The target is the ATP synthase F1 complex delta/epsilon subunit N-terminal domain-containing protein from Actinomycetaceae.

Target sequence: MSKRLSIEVVNRTSTLWEGEADYVSIPALDGRLGVLPGRQPVLAVLNTGNVEVRGADPGGEVNISVSGGFASVDDDFVTVVVDEGTVI

Starting minibinder: DEEKEIVEEILEMILDLAEAAIKNPRKRKRTIKIMKLFIENYGEYFDEDDEAWKELKELLEKLEKLQ

Predicted starting complex, target first:
């Protein structure tokens, strides 16, 4: 089994960040959602905040400021679709 | 209410993804999964006659036939 997440953070027109990672923390409306490999499928609505990527390749530790959107987790693939976002 | 408005915005974003996936075969499988998760988790927010909701269902059927 894979111990890595595949992550894509996009807006309508471009990819803001993509890579592999050990863990991602997502600012969901109900509170922060932590994602490790093997998580059951989920779709979460984003709050304003930072997507925090740990063990990232590339980058090591990557933070993406987001406002609005959603995150989808399925089969260790994390897709974050945002209205606005900035790699910090 | 505020939550419903946010969910409606998310639906519009998903419709945009679905339209793009019709044109890009590489995006279809993942987009179909996103659409199904949305229906499962947020389908209760929409009436059967909601136009955007009907469009989601139609695009999902179209994408599944193209897959």
């Amino acid at each position: 089994m894979s111990k890595r997440l595949s992550i894509e953070v996009v807006n309508r027109t471009s990819t803001l960040w993509e890579g592999e990672a050990d863990y991602v923390s997502i600012p969901a409306l109900d509170g922060r959602l932590g994602v490790l490999p093997g998580r059951q499928p989920v779709l979460a609505v984003l709050n304003t905040g930072n997507v925090e990527v740990r063990g990232a390749d590339p980058g090591g530790e990557v933070n993406i400021s987001v406002s609005g959107g959603f995150a989808s987790v399925d089969d260790d693939f994390v897709t974050v679709v945002v209205d606005e976002g900035t790699v910090i | 209410d505020e939550e419903k408005e946010i969910v409606e915005e998310i639906l519009e974003m998903i419709l945009d993804l679905a339209e793009a996936a019709i044109k890009n075969p590489r995006k279809r499988k993942r987009t179909i999964k996103i659409m199904k998760l949305f229906i499962e988790n947020y389908g209760e927010y929409f009436d059967e006659d909601d136009e955007a909701w009907k469009e989601l269902k139609e695009l999902l059927e179209k994408l599944e036939k193209l897959q």

All structures and outcomes here come from computation, and none has been measured in an experiment.

## Design 1

Q: How does Leu37Ile, in the binder's second helix, compare with the start?

A: It scores below the start, which remains the incumbent. Leucine rests against target Pro41 and Leu43, whereas isoleucine reaches only Leu43. Branching nearer the backbone may fit this patch less well, although binder Lys33 gains a salt bridge to target Asp74.

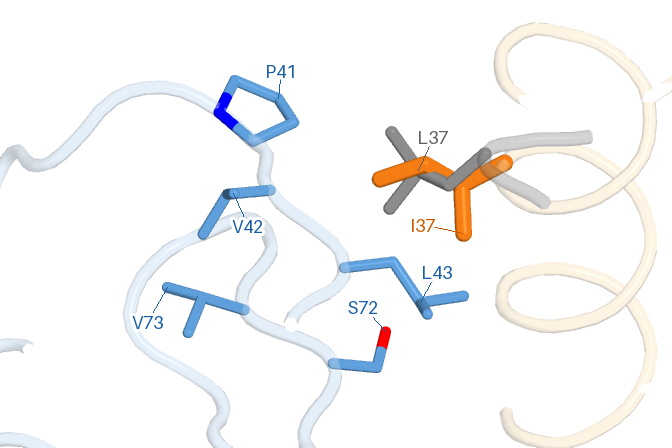
Leu37Ile, with the old side chain gray, the new one orange, and target Pro41, Val42 and Leu43 among the residues in blue. Dashes in these pictures mark polar contacts in a single prediction; the text counts only contacts that most of the models share.

## Design 2

Q: What does Met13Phe/Asp16Ser/Ile34Leu do across the first two helices?

A: It scores far below the incumbent, and no reliable binding pose is predicted. In the incumbent, Met13 lies against target Gly69, Phe70, Val81 and Val82, Ile34 covers target Phe70, Ser72 and Thr79, and Asp16 grazes target Arg12. Reshaping two side chains around Phe70 may spoil the fit, but neither is tested alone.

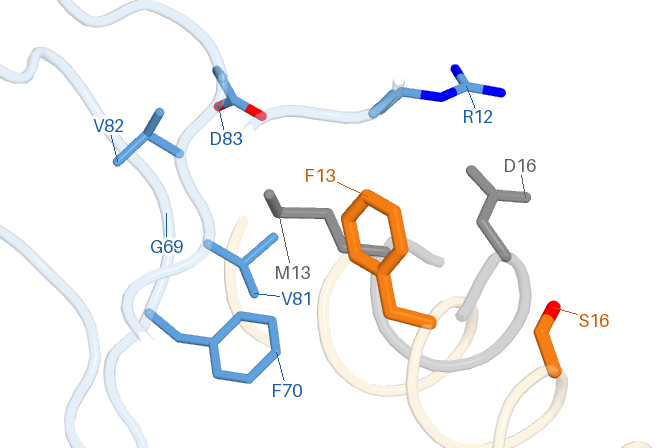
Met13Phe and Asp16Ser with target Arg12, Gly69, Phe70 and Val81.

## Design 3

Q: Does Lys27Phe, in helix 2, make a difference?

A: It scores above the incumbent and replaces it. Neither side chain makes a lasting contact with the target, so the contacts leave this gain unexplained.

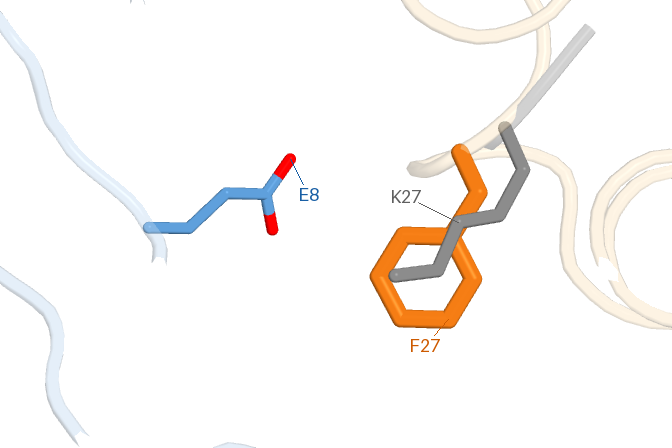
Lys27Phe with target Glu8.

## Design 4

Q: How does Glu9Lys/Ala20Ile/Lys54Gln, in helices 1 and 3, fare?

A: The design scores far below the incumbent. Binder positions 9 and 54 hold no stable contact before or after, while Ile20 reaches target Arg12, which alanine does not. Hydrophobic bulk may be unwelcome beside that charge, though the cause is not isolated.

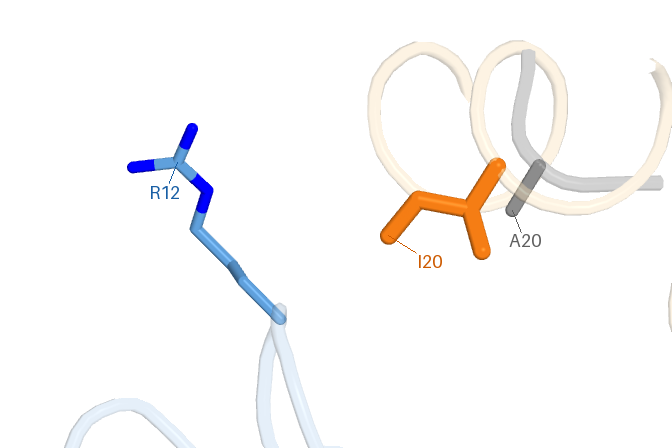
Ala20Ile with target Arg12.

## Design 5

Q: What follows from Ile10Gln/Lys33Arg/Leu37Met?

A: This combination scores far below the incumbent. In helix 1, Gln10 keeps isoleucine's contact with target Phe70 and adds Val45, placing a polar amide on a nonpolar surface, probably at a cost. Arg33 moves the salt bridge from target Asp75 to Asp74, and Met37 trades target Leu43 for Val42 and Asp74.

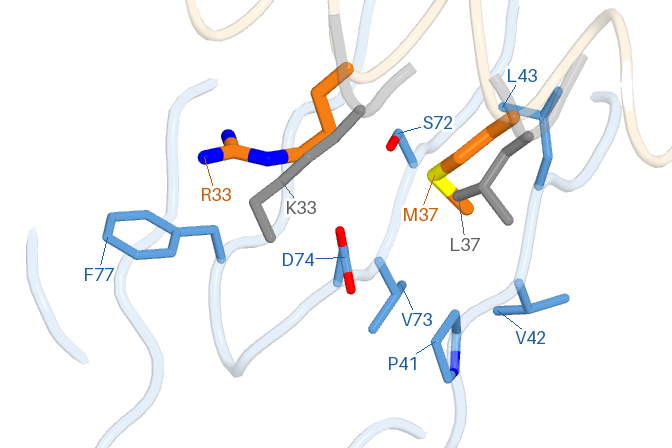
Leu37Met and Lys33Arg with target Pro41, Val42, Leu43 and Asp74.

## Design 6

Q: Where does Met13His/Arg30Gly/Tyr42Met land?

A: It scores below the incumbent. His13 keeps target Phe70 and hydrogen-bonds to Asp83, but gives up Gly69, Val81 and Val82. Gly30 loses arginine's salt bridge to target Glu8, and Met42 loses tyrosine's light touch on target Leu43 and Val45. The binder shifts, and new contacts with target Arg12 and Phe70 apparently fail to compensate.

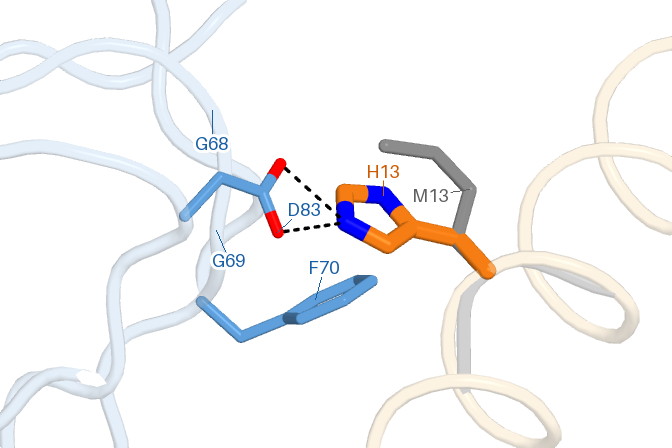
Met13His with target Gly69, Phe70 and Asp83, the old binder overlaid on the new pose.

## Design 7

Q: What is the effect of Ile6Arg/Met13Gln/Arg30Tyr?

A: The result scores far below the incumbent. Binder position 6 exchanges packing on target Val45 for a salt bridge to target Asp30. Binder Tyr30 replaces the bridge to target Glu8 with a hydrogen bond and lies along Val10, Thr79 and Val81. Gln13 retains only target Phe70, and the pose moves. Losing methionine's broad nonpolar contact is again a plausible cause.

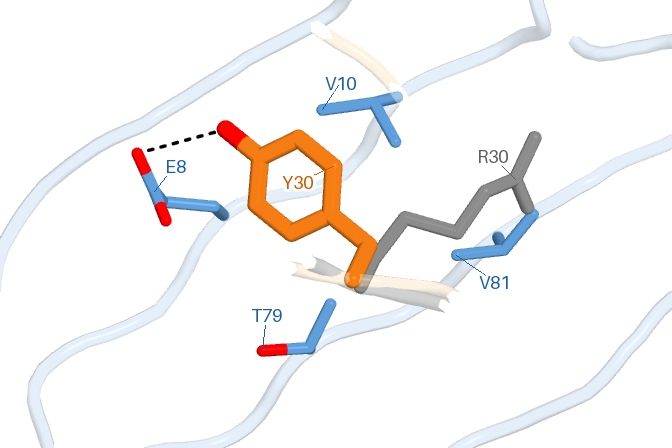
Arg30Tyr with target Glu8, Val10, Thr79 and Val81, the old binder overlaid on the new pose.

## Design 8

Q: How does Ile14Ser/Leu37Asn/Asn41Phe compare?

A: It scores far below the incumbent. In helix 1, Ser14 only brushes target Phe70, where isoleucine packs. Asn37 swaps leucine's packing for hydrogen bonds to target Ser72 and the Val42 backbone. Binder Phe41 covers target Pro41 and Val42, whereas asparagine just grazes Leu43. Lost hydrophobic contact at binder position 14 or 37 could be responsible.

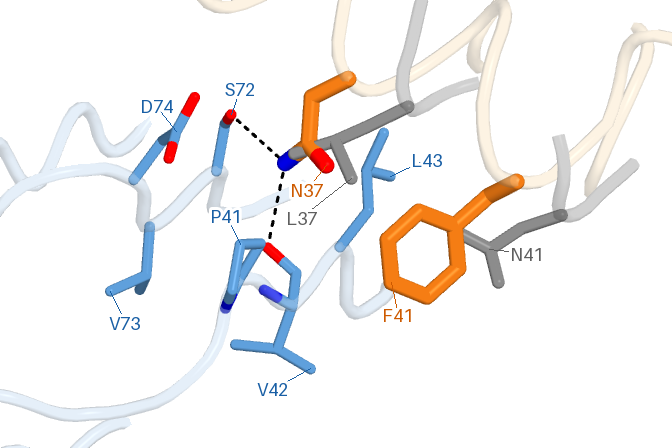
Leu37Asn and Asn41Phe with target Pro41, Val42, Leu43 and Ser72.

## Design 9

Q: What happens with Leu17Trp/Arg30Leu/Phe38Trp?

A: Scoring far below the incumbent, it has no dependable predicted pose. Binder Leu17 and Phe38 sit against target Val81 and Leu43 respectively, where tryptophans may be too large. Leucine at binder position 30 also cannot form a salt bridge with target Glu8.

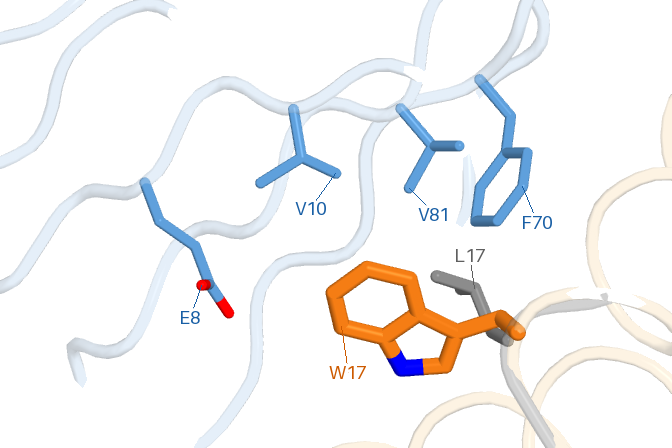
Leu17Trp overlaid on the earlier pose, with target Glu8, Val10, Phe70 and Val81.

## Design 10

Q: How does Phe27Lys/Leu37Asn/Asn41Phe, all in helix 2, fare?

A: It scores above the incumbent, and all three substitutions carry forward. Asn37 leaves target Pro41 but keeps Leu43, and its amide hydrogen-bonds to Ser72 and the backbones of Val42 and Val73. Binder Phe41 takes over target Pro41 and adds Val42, while restored Lys27 has no stable contact. Design 8 shares the substitutions at 37 and 41, which points to Ile14Ser as its likely problem, though position 27 also differs.

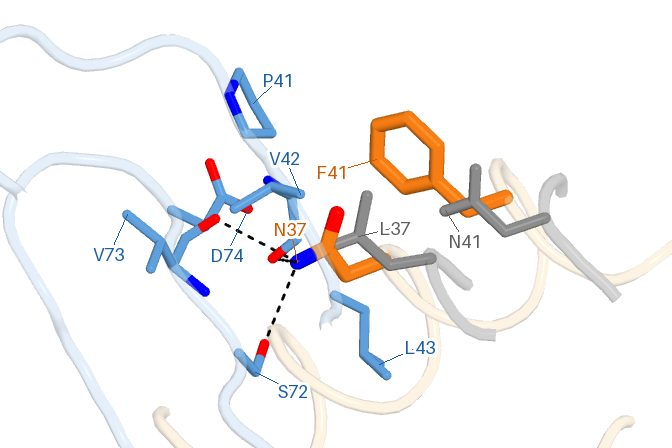
Leu37Asn and Asn41Phe with target Pro41, Val42, Ser72 and Val73.

## Design 11

Q: What does removing one carbon, in Ile34Val, do?

A: Valine scores above isoleucine, giving a new incumbent. It keeps target Phe70 and Thr79 and regains Ser72. The smaller side chain may let helix 2 settle differently: binder Lys27 now engages target Glu8 and Thr15, and binder Arg30 bonds to the backbone of target Ser6. Binder Asn37 and Tyr42 lose contacts with target Leu43.

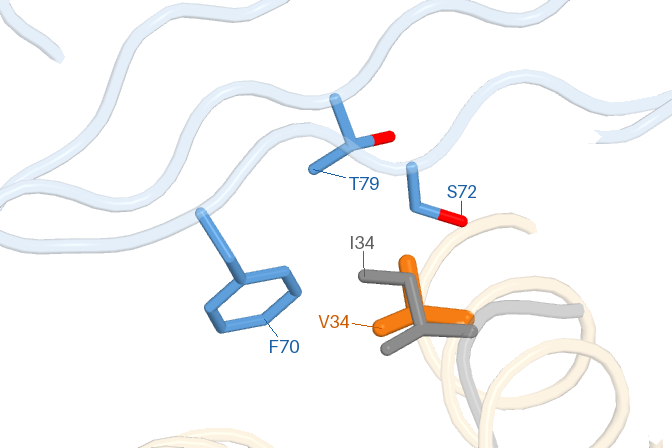
Ile34Val with target Phe70, Ser72 and Thr79.

## Design 12

Q: Where does Ile6Leu/Arg26Trp/Val34Leu land?

A: It scores far below the incumbent. Leu6 still meets target Val45, but Trp26 forfeits a salt bridge to target Glu18, and Leu34 holds only target Thr79. Hydrogen bonds from binder Lys27 and Arg30 disappear too. Together with design 2, this suggests that leucine suits position 34 poorly, without isolating it.

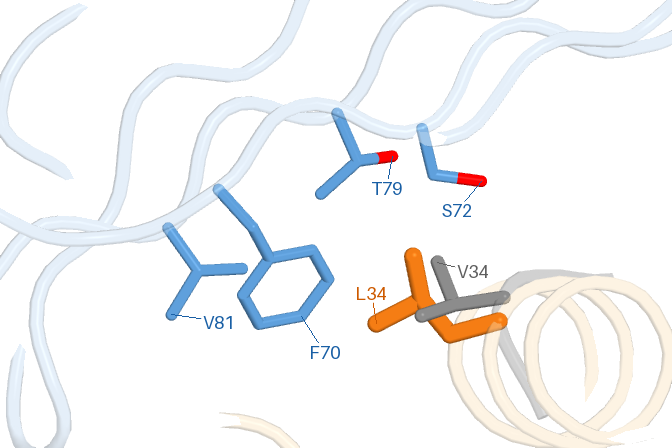
Val34Leu with target Phe70, Ser72, Thr79 and Val81.

## Design 13

Q: Does Glu48Pro, in a binder loop, matter?

A: It scores about level with the incumbent and is not kept. Neither residue steadily touches the target, and the loop seems to tolerate proline's rigidity. Binder Phe41 picks up target Leu43 without evident benefit.

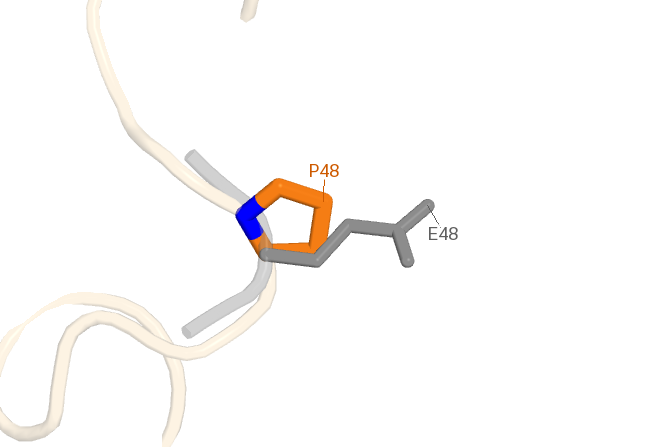
Glu48Pro, with no target residue near enough to draw.

## Design 14

Q: What comes of Glu9Lys/Lys33Leu/Glu40Arg?

A: The design scores above the incumbent and succeeds it. Two previously unengaged positions find partners: Lys9 forms a salt bridge with target Asp83, and Arg40 forms one with target Asp74 while leaning on Pro41. Leu33 drops the bridge to target Asp75 but stays on Phe77. Matching the target's negative charges probably helps, although Glu9Lys makes no such bridge in design 4.

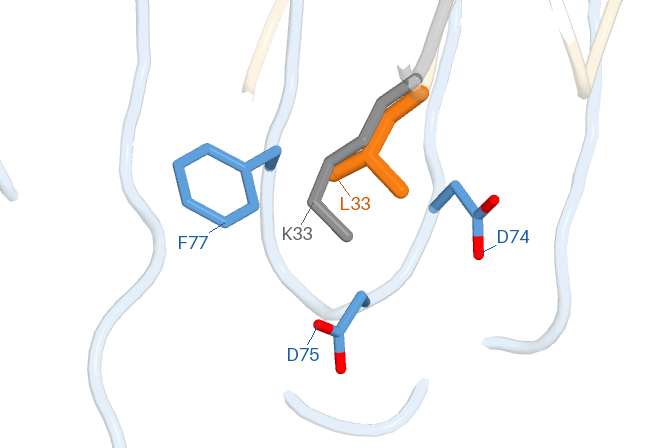
Lys33Leu with target Asp74, Asp75 and Phe77.

## Design 15

Q: How does Leu33Ile compare?

A: The two score about the same, so leucine stays. Both cover target Phe77, and isoleucine also touches Asp74, suggesting that this position accepts either shape.

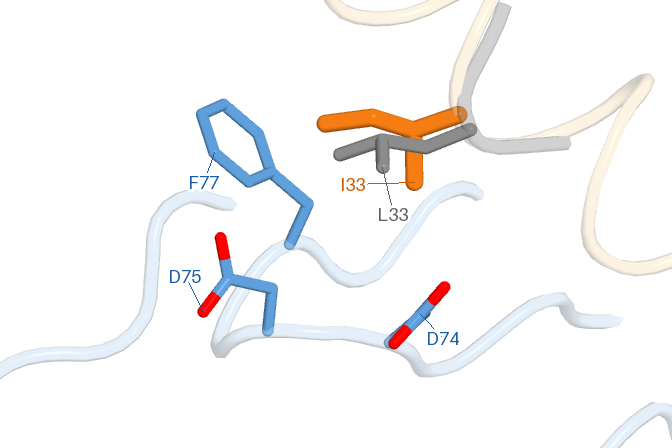
Leu33Ile with target Asp74, Asp75 and Phe77.

## Design 16

Q: What is the effect of Val34Ile/Asn37Leu/Arg40Glu?

A: Restoring these starting residues scores below the incumbent. Ile34 touches the same target residues as valine. Leu37 replaces asparagine's hydrogen bonds with packing against target Pro41, Val42 and Leu43, and Glu40 loses target Pro41 and Asp74, whose charge may repel it. The missing polar interactions are the likeliest explanation.

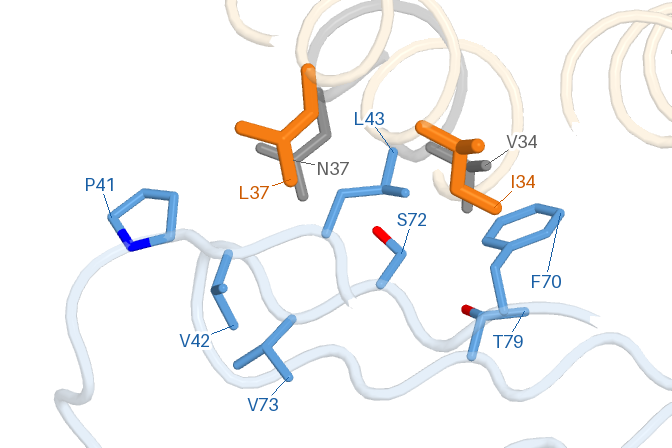
Asn37Leu and Val34Ile with target Val42, Leu43, Phe70 and Ser72.

Design 14 is the best overall, scoring far above the start with a confidently predicted interface.

Final sequence: DEEKEIVEKILEMILDLAEAAIKNPRKRKRTILVMKNFIRFYGEYFDEDDEAWKELKELLEKLEKLQ

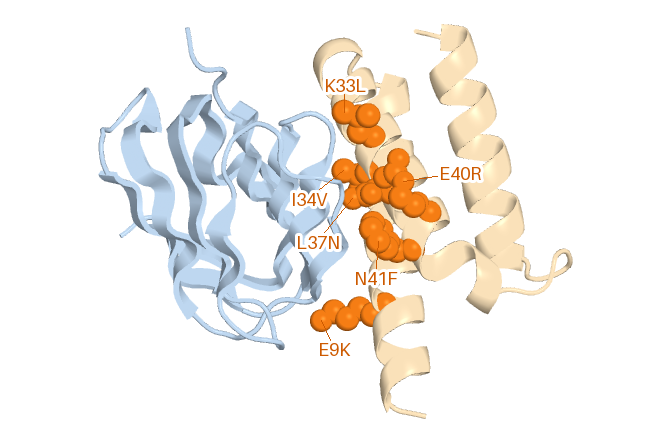
The final complex, with the target pale blue, the binder pale orange, and side chains that differ from the start as orange spheres.

The predictions favor a hydrophobic center on the target's strands. Binder Ile10, Met13, Ile14 and Val34 surround target Phe70, while binder Leu17 and Phe38 cover target Val81 and Leu43. At binder position 34, small, branched valine is preferred. Beside this center, the favored pairing is Asn37, bonding to the target's backbone and Ser72, with aromatic Phe41 over target Pro41, Val42 and Leu43.

Around the rim, the predictions favor positive side chains facing target acids: Lys9 with Asp83, Lys27 and Arg30 with Glu8, and Arg40 with Asp74. Binder position 33 takes leucine or isoleucine. The choices to avoid, inferred from combined substitutions, are polar residues at binder positions 10, 13 and 14, larger rings at 13, 17 and 38, leucine at 34, and removal of Arg30.